# Mutating a nanobody against HxlR

The target was the HTH-type transcriptional activator HxlR, from Eubacteriales.

Target sequence: MNDERKDKSINTHLQYLLKVIGGKWKLPILCILTKKEVVRFNELKRELNGITNMSLSNCLQELEQYKIVKRIQYLEMPPRVEYSLTENSKKLIPSLKGLSDWAKEQIEIDDED

Starting nanobody, numbered sequentially rather than by an antibody scheme: QVKLEESGGGSVQTGGSLRLTCAASGRTSSIIIMGWFRQAPGKEREFVSGITSSGSRTGYADSVKGRFTISRDNAKNTVDLQMNSLKPEDTAIYYCAALVLGYDDSPPGEQTYWGQGTQVTVSS

Structure prediction before any mutation:
């Protein structure tokens, strides 16, 4: 019984995780933000080969809506918008680095064949 | 993809008032910030005032606070700058600016557009 409740709780958490950071682009966006801390829209677009303006805008809007990314509008010189991780989402940084490191090793294993 | 036209400039005496209007045309739904900048002879262009497209935030340079008011009309796609208690130091070319986040792949994502400017002259 306790093991079933733990399993359902873990599945619920993973379903939430997939809801808020799942998909093709959101993890790559978050990884860039762990490295650069603050980015502009056009900078993200250049680093995410193949993403469209619409897809990037939608991803950032969803990440902002779920409070994973914050968007700061500056009215002054120069007027601009900046994106960064929220304070609570900075807790993801070690996990994102771990996933990236695992993927790098897995790619090397696949290429050795 | 966005065009900006300023109007309302002219000459006025110290203590007078003027109202500048910036009209936006083109893909105006992509505008997220509009504002006013000015450039006096021999000086660099400086921020005057700005407003978000939602209207939720406005900003002013310290030199104009309490004298200038920015407002917007989304139905007309215009932003106005009401300038009261004008001083000779306010003499400059006033430029409208719009920050755009575009959704189409043809235009760039984030881009700033500028108007051609309107002259404001405040005499002693």
């Amino acid at each position: 019984m306790n093991d079933e409740r733990k399993d359902k709780s873990i599945n619920t958490h993973l379903q939430y995780l997939l809801k808020v950071i799942g998909g093709k682009w959101k993890l790559p966006i978050l990884c860039i933000l762990t490295k650069k801390e603050v980015v502009r829209f056009n900078e993200l677009k250049r680093e995410l080969n193949g993403i469209t303006n619409m897809s990037l805008s939608n991803c950032l809007q969803e990440l902002e809506q779920y409070k994973i990314v914050k968007r700061i509008q500056y009215l002054e010189m120069p007027p601009r918008v900046e994106y960064s991780l929220t304070e609570n989402s900075k807790k993801l940084i070690p996990s994102l680095k771990g996933l990236s490191d695992w993927a790098k090793e897995q790619i090397e294993i696949d290429d050795e064949d | 993809q966005v065009k900006l036209e300023e109007s309302g400039g002219g000459s006025v005496q110290t203590g007078g008032s003027l109202r500048l209007t910036c009209a936006a045309s083109g893909r105006t739904s992509s505008i997220i910030i509009m504002g006013w900048f000015r450039q006096a002879p021999g000086k660099e262009r400086e921020f005057v005032s700005g407003i978000t497209s939602s209207g939720s935030r406005t900003g002013y340079a310290d030199s104009v606070k309490g004298r200038f008011t920015i407002s917007r009309d989304n139905a007309k796609n215009t932003v106005d700058l009401q300038m009261n208690s004008l001083k000779p130091e306010d003499t400059a070319i006033y430029y409208c600016a719009a920050l755009v986040l575009g959704y189409d792949d043809s235009p760039p994502g984030e881009q700033t557009y500028w108007g051609q400017g309107t002259q404001v002259t405040v005499s002693s």

Nothing was tested at the bench: every structure and every effect on binding here is a model's prediction.

## 1. L99→W

The first candidate, L99→W in CDR3, came out far behind its parent, the starting nanobody, in the prediction. The leucine had rested against the target's P79 and R80, whereas with tryptophan the model could not place the binder reliably. The double ring may have been too bulky for that space.

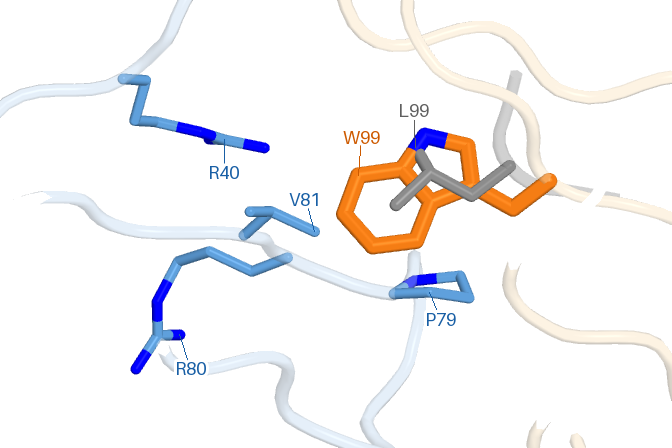
L99→W, with the old side chain in gray, the new one in orange and target residues R40, P79, R80 and V81 in blue. Only one of the repeated predictions is pictured each time, with dashes for its possible hydrogen bonds; the text follows the consensus of the predictions, so the two can differ.

## 2. L99→D

With L99→D, the nanobody was far less likely to bind, by the model. No dependable complex emerged. Aspartate is close to leucine in size, so the likelier problem was a charge replacing the nonpolar contact with the target's P79, even with the positive R80 next door.

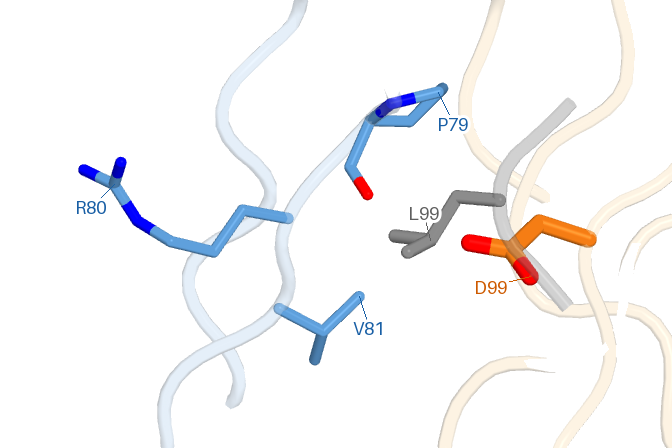
L99→D beside target residues P79, R80 and V81.

## 3. G109→E

G109→E, further along CDR3, fell far behind the parent in the prediction. The glycine had only grazed the target's F41, N42 and N53, and the mutant's position on the target was uncertain. Light contact need not mean spare room: glycine may have allowed a close approach or a backbone shape that other residues resist.

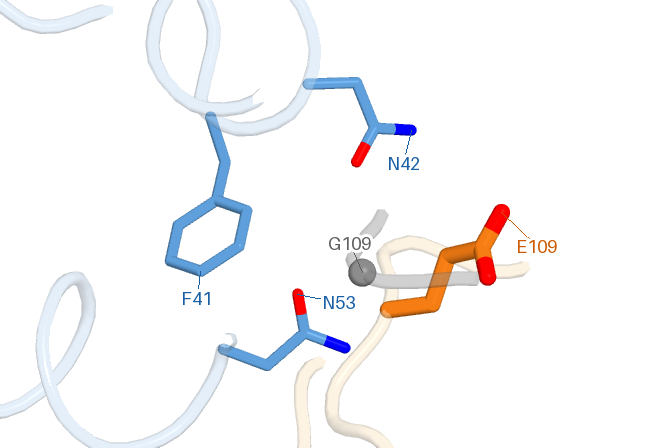
G109→E near target residues F41, N42 and N53.

## 4. G109→Y

The model rated G109→Y less likely to bind than the parent. Unlike glycine, tyrosine lay against the target's F41 and N53, and its backbone hydrogen-bonded to N42. However, the binder's L101 lost its own contact with F41, suggesting that the new ring displaced a more useful interaction.

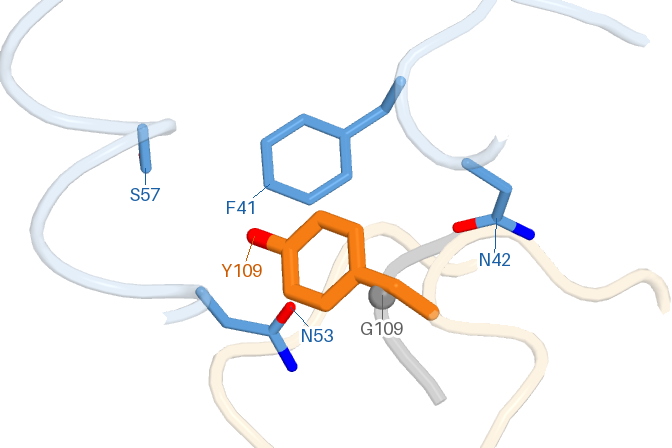
G109→Y with target residues F41, N42, N53 and S57.

## 5. G50→Q

In CDR2, G50→Q left the candidate far behind in the prediction. Glycine had sat just within reach of the target's L75, and with glutamine the model found no convincing arrangement. A long polar side chain may have crowded this nonpolar spot.

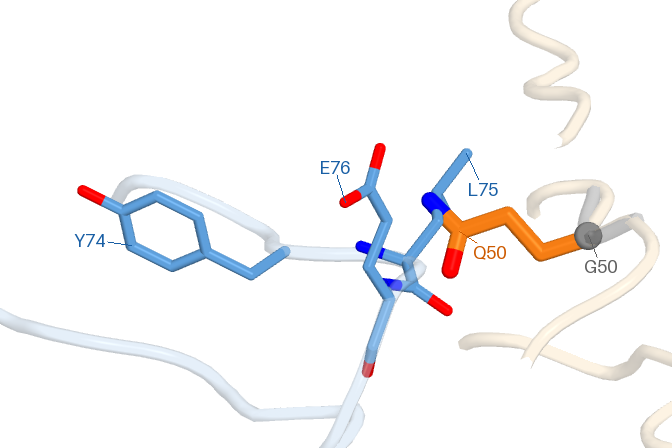
G50→Q laid onto the parent's pose, with target residues Y74, L75 and E76.

## 6. L99→F + E110→Y

Together, L99→F + E110→Y made binding far less likely, by the model. The complex could not be modelled with confidence. In the parent's CDR3, L99 had met the target's P79 and R80, while E110 formed a salt bridge with the target's R40 and hydrogen bonds with N42 and V81. Tyrosine cannot supply that charge, and phenylalanine is bulkier than leucine, so either mutation could have been responsible.

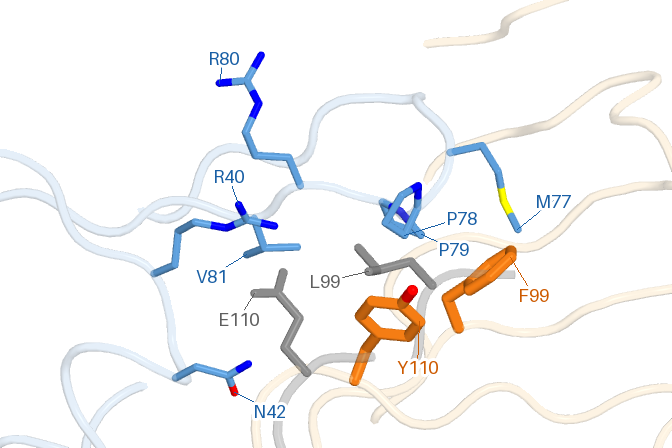
L99→F + E110→Y among target residues including R40, N42, P79, R80 and V81.

## 7. Y103→L

Y103→L, in CDR3, came out ahead in the prediction and became the new parent. Tyrosine had leaned on the target's S57, whereas leucine settled against M54 in the same helical stretch. Methionine's flexible, nonpolar side chain plausibly offered a better hydrophobic partnership than the small, polar serine had.

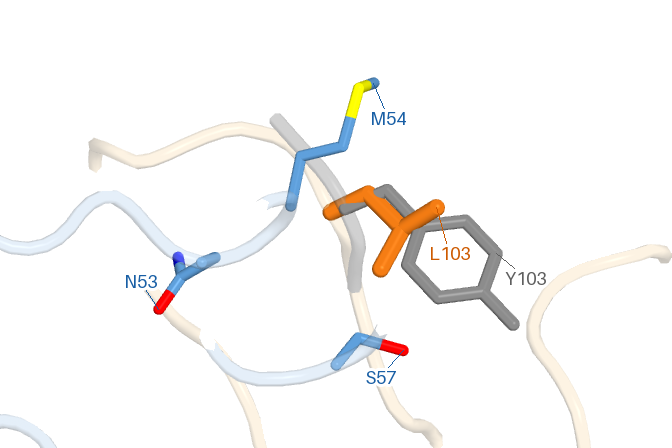
Y103→L beside target residues N53, M54 and S57.

## 8. L101→T

Adding L101→T in CDR3 made the nanobody far less likely to bind, according to the model. Threonine still touched the target's F41, as leucine had, and the binder's E110 now did too. But the binder's D104 lost its backbone hydrogen bond to the target's N53, and neighbouring D105 lost a salt bridge with the target's K45 and contact with T52. The smaller, more polar residue may have let the loop shift.

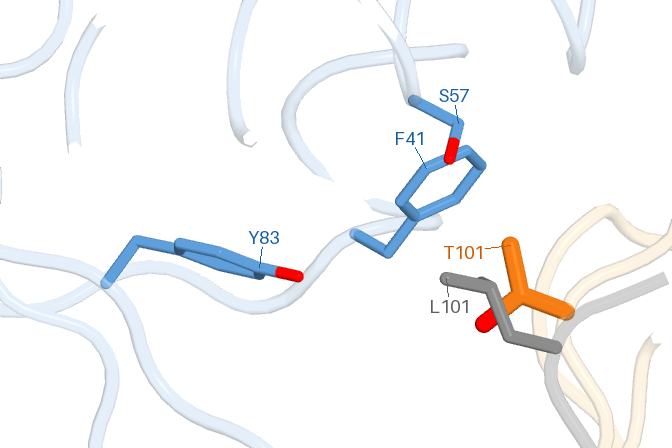
L101→T with target residues F41, S57 and Y83.

## 9. L99→S

L99→S finished far behind the parent in the prediction. With serine replacing the leucine that had covered the target's P79 and R80, no trustworthy binding mode appeared. Large, charged and small polar replacements had now all fared badly, which suggested that both leucine's size and its greasiness mattered.

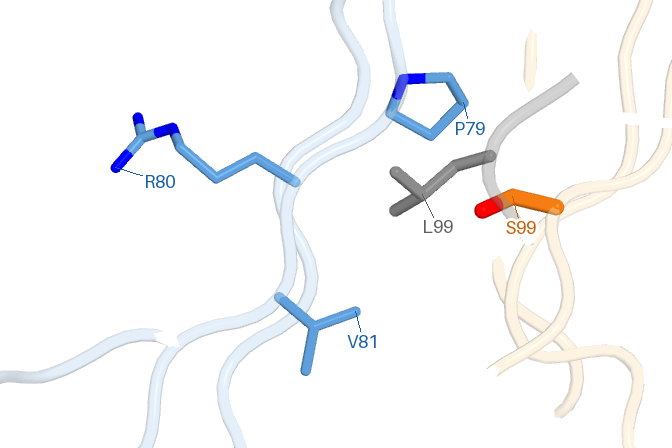
L99→S near target residues P79, R80 and V81.

## 10. I33→G

The CDR1 mutation I33→G made binding more likely, by the model, and was carried forward with Y103→L. Isoleucine had pressed against the target's L75, while glycine merely brushed Q73. Next door, however, the binder's I32 gained a hydrogen bond from its backbone to the target's Q73. Removing the branched side chain probably freed the main chain to make that bond.

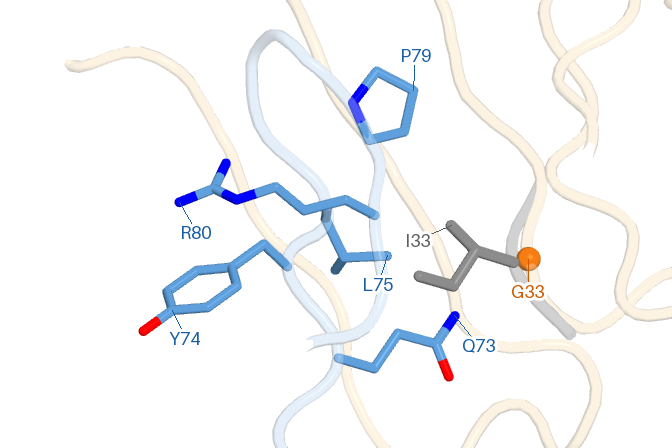
I33→G with target residues Q73, Y74, L75, P79 and R80.

## 11. T112→W

The prediction put T112→W, late in CDR3, far behind the parent. Threonine had made only glancing contact with the target's P79, and the tryptophan candidate could not be positioned with any certainty. The large ring may have lacked room near a proline already engaged by the binder's F37 and L99.

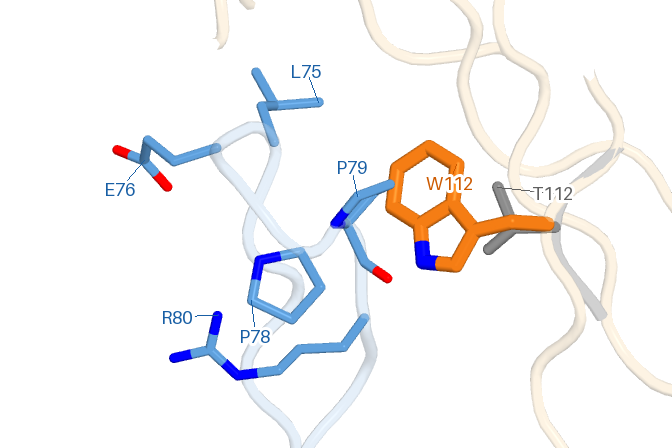
T112→W laid onto the parent's pose, with target residues L75, E76, P78, P79 and R80.

## 12. I32→V + L103→F

Combining I32→V + L103→F, in CDR1 and CDR3, gave a candidate less likely to bind, by the model. Valine kept the backbone hydrogen bond to the target's Q73 but lost isoleucine's packing against it. Phenylalanine traded leucine's packing against the target's M54 for a bond between their backbones, and lay on S57, as tyrosine once had. Either loss of packing could have explained the decline.

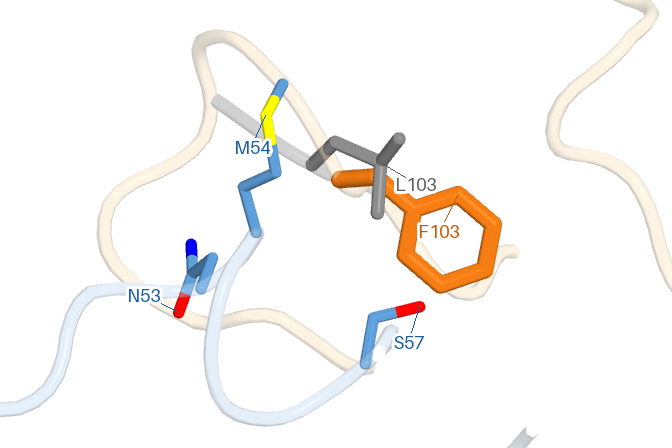
L103→F beside target residues N53, M54 and S57.

## 13. L99→G + L103→Y

L99→G + L103→Y came out far behind in the prediction. Glycine only skimmed the target's M77 and P79, giving up leucine's hold on P79 and R80, while tyrosine moved the contact at binder position 103 from M54 back to S57. The binder's I32, T52 and A97 gained contacts, but its framework suffered: F37 lost the target's E76 and P79, and R45 lost M77. Reversing Y103→L probably cost something, though the share due to each mutation was not separated.

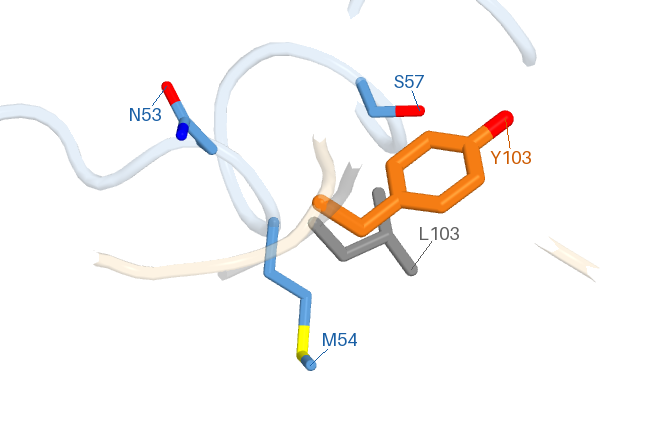
L103→Y with target residues N53, M54 and S57.

## 14. P108→H

P108→H, in CDR3, came out about level with the parent in the prediction and was not kept. Histidine, like proline, hardly reached the target's N42 and N53. Elsewhere the loop gained contact with the target's V81 and rearranged its hydrogen bonds to N53, but lost the M54 contact and the K45 salt bridge. These gains and losses may have cancelled.

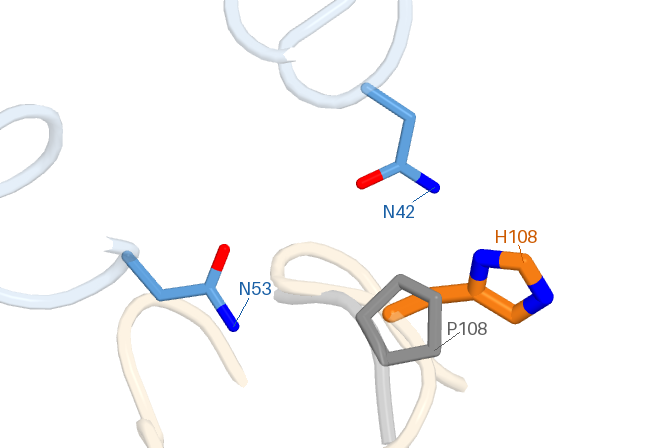
P108→H near target residues N42 and N53.

## 15. D105→Y

By the model, D105→Y in CDR3 was far less likely to bind. Aspartate had paired with the target's K45, nestled against T52 and N53, and hydrogen-bonded to N53, including its backbone. The tyrosine candidate had no reliable placement, plausibly because a large neutral ring could not reproduce the network around a short carboxylate.

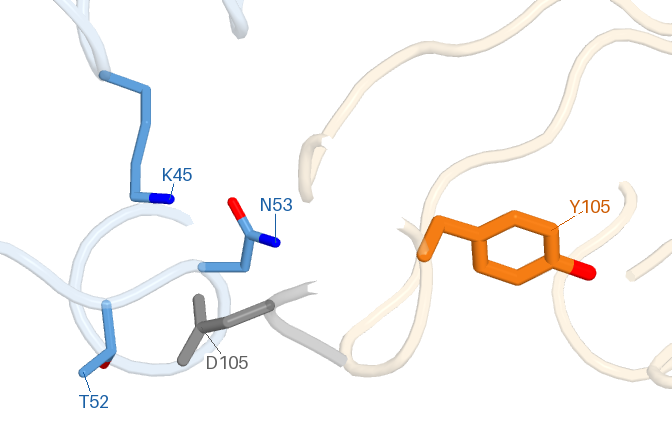
D105→Y laid onto the parent's pose, with target residues K45, T52 and N53.

## 16. G50→R

G50→R trailed the parent by a wide margin in the prediction. Arginine turned glycine's faint touch on the target's L75 into full contact and added a salt bridge with E76, and the binder's L99 and T112 gained contacts too. Only the hydrogen bond from the binder's R57 to the target's Q73 backbone disappeared. The contacts did not readily explain so large a drop, although G50→Q had also pointed to a need for glycine.

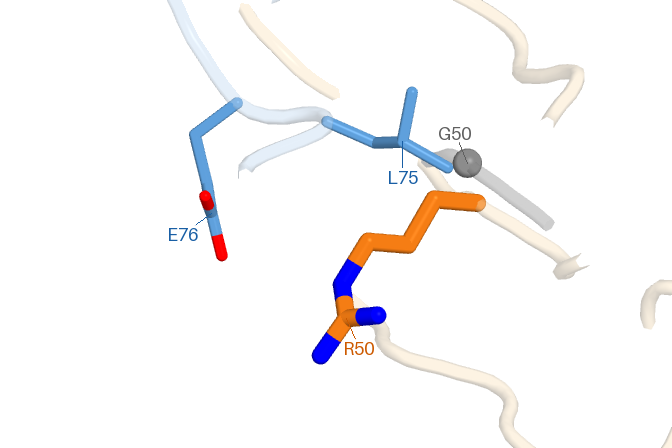
G50→R beside target residues L75 and E76.

## 17. G33→L + D104→H

The pair G33→L + D104→H left the nanobody far less likely to bind, by the model. In the parent, G33 had lain lightly against the target's Q73, and D104's backbone had bonded to the target's N53. The mutant complex was too uncertain to interpret. Restoring bulk in CDR1 may have undone the benefit of glycine, but the histidine in CDR3 could also have been responsible.

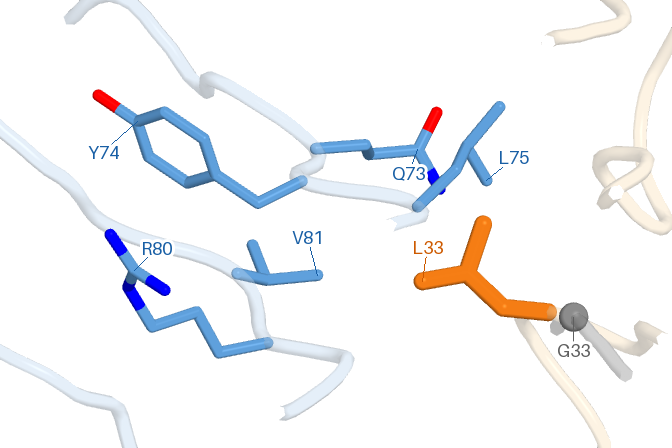
G33→L with target residues Q73, Y74, L75, R80 and V81.

## 18. I32→L + L103→Q

With I32→L + L103→Q, the candidate landed far behind in the prediction. Leucine retained only the backbone hydrogen bond to the target's Q73, and glutamine scarcely met M54. The binder's G102 gained a backbone bond to the target's N53, but its D105 lost both packing and hydrogen bonds there. A polar residue facing methionine may have unsettled CDR3, although neither mutation was tried alone.

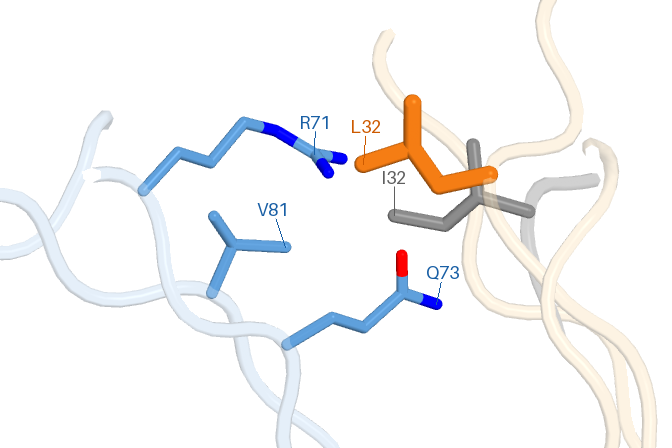
I32→L near target residues R71, Q73 and V81.

## 19. I51→L + G102→N

I51→L + G102→N, in CDR2 and CDR3, came out ahead in the prediction, and both mutations were kept. Leucine, like isoleucine, only grazed the target's L75. Asparagine made a backbone hydrogen bond to the target's N53, which glycine had just brushed. Meanwhile, the binder's I32 and R45 lost packing against the target's Q73 and M77, respectively, and its D105 gave up a hydrogen bond to N53. Asparagine may have steadied the loop, but neither mutation could be credited alone.

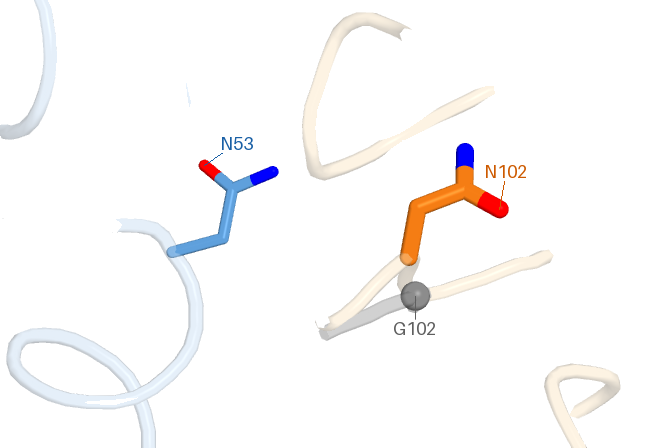
G102→N beside target residue N53.

## What HxlR wants from a binder

The best design carried I33→G + I51→L + G102→N + Y103→L. By the model, it was far more likely to bind than the starting nanobody, and its interface was predicted with confidence.

Final sequence: QVKLEESGGGSVQTGGSLRLTCAASGRTSSIIGMGWFRQAPGKEREFVSGLTSSGSRTGYADSVKGRFTISRDNAKNTVDLQMNSLKPEDTAIYYCAALVLNLDDSPPGEQTYWGQGTQVTVSS

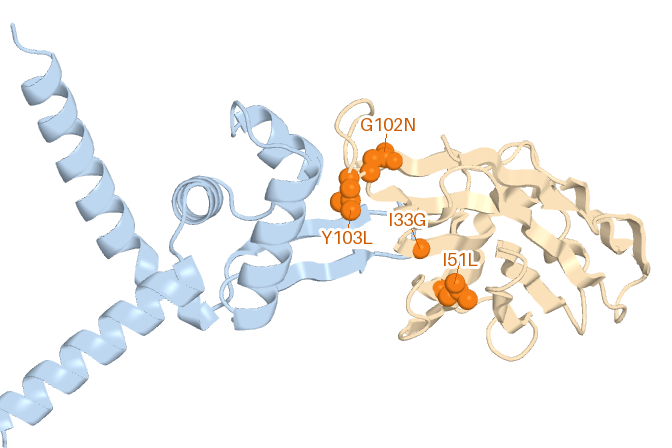
The whole final complex, with the target in pale blue, the binder in pale orange and the side chains that differ from the start as orange spheres.

The predictions favored an interface carried largely by CDR3, with medium-sized nonpolar side chains in key places: L99 against the target's P79 and R80, L101 against its F41, and L103 against its M54. Acidic binder residues supplied polar anchors, D105 at the target's T52 and N53, and E110 at its R40 and V81, although E110 was never mutated alone. The loop's backbone added hydrogen bonds to the target's N42 and N53.

Outside CDR3, the framework aromatics F37, F47 and W114 covered the target's loop from L75 to P79, and the binder's I32 and R57 hydrogen-bonded to the target's Q73. Of these, only I32 was varied. The predictions also favored glycine at binder positions 33, 50 and 109, probably for space or backbone freedom.

They disfavored every replacement tried for the binder's L99, along with threonine at 101, tyrosine at 105 and tryptophan at 112. Extra contacts were not enough in themselves: G109→Y and G50→R each added some, lost an existing one, and came out behind in the prediction.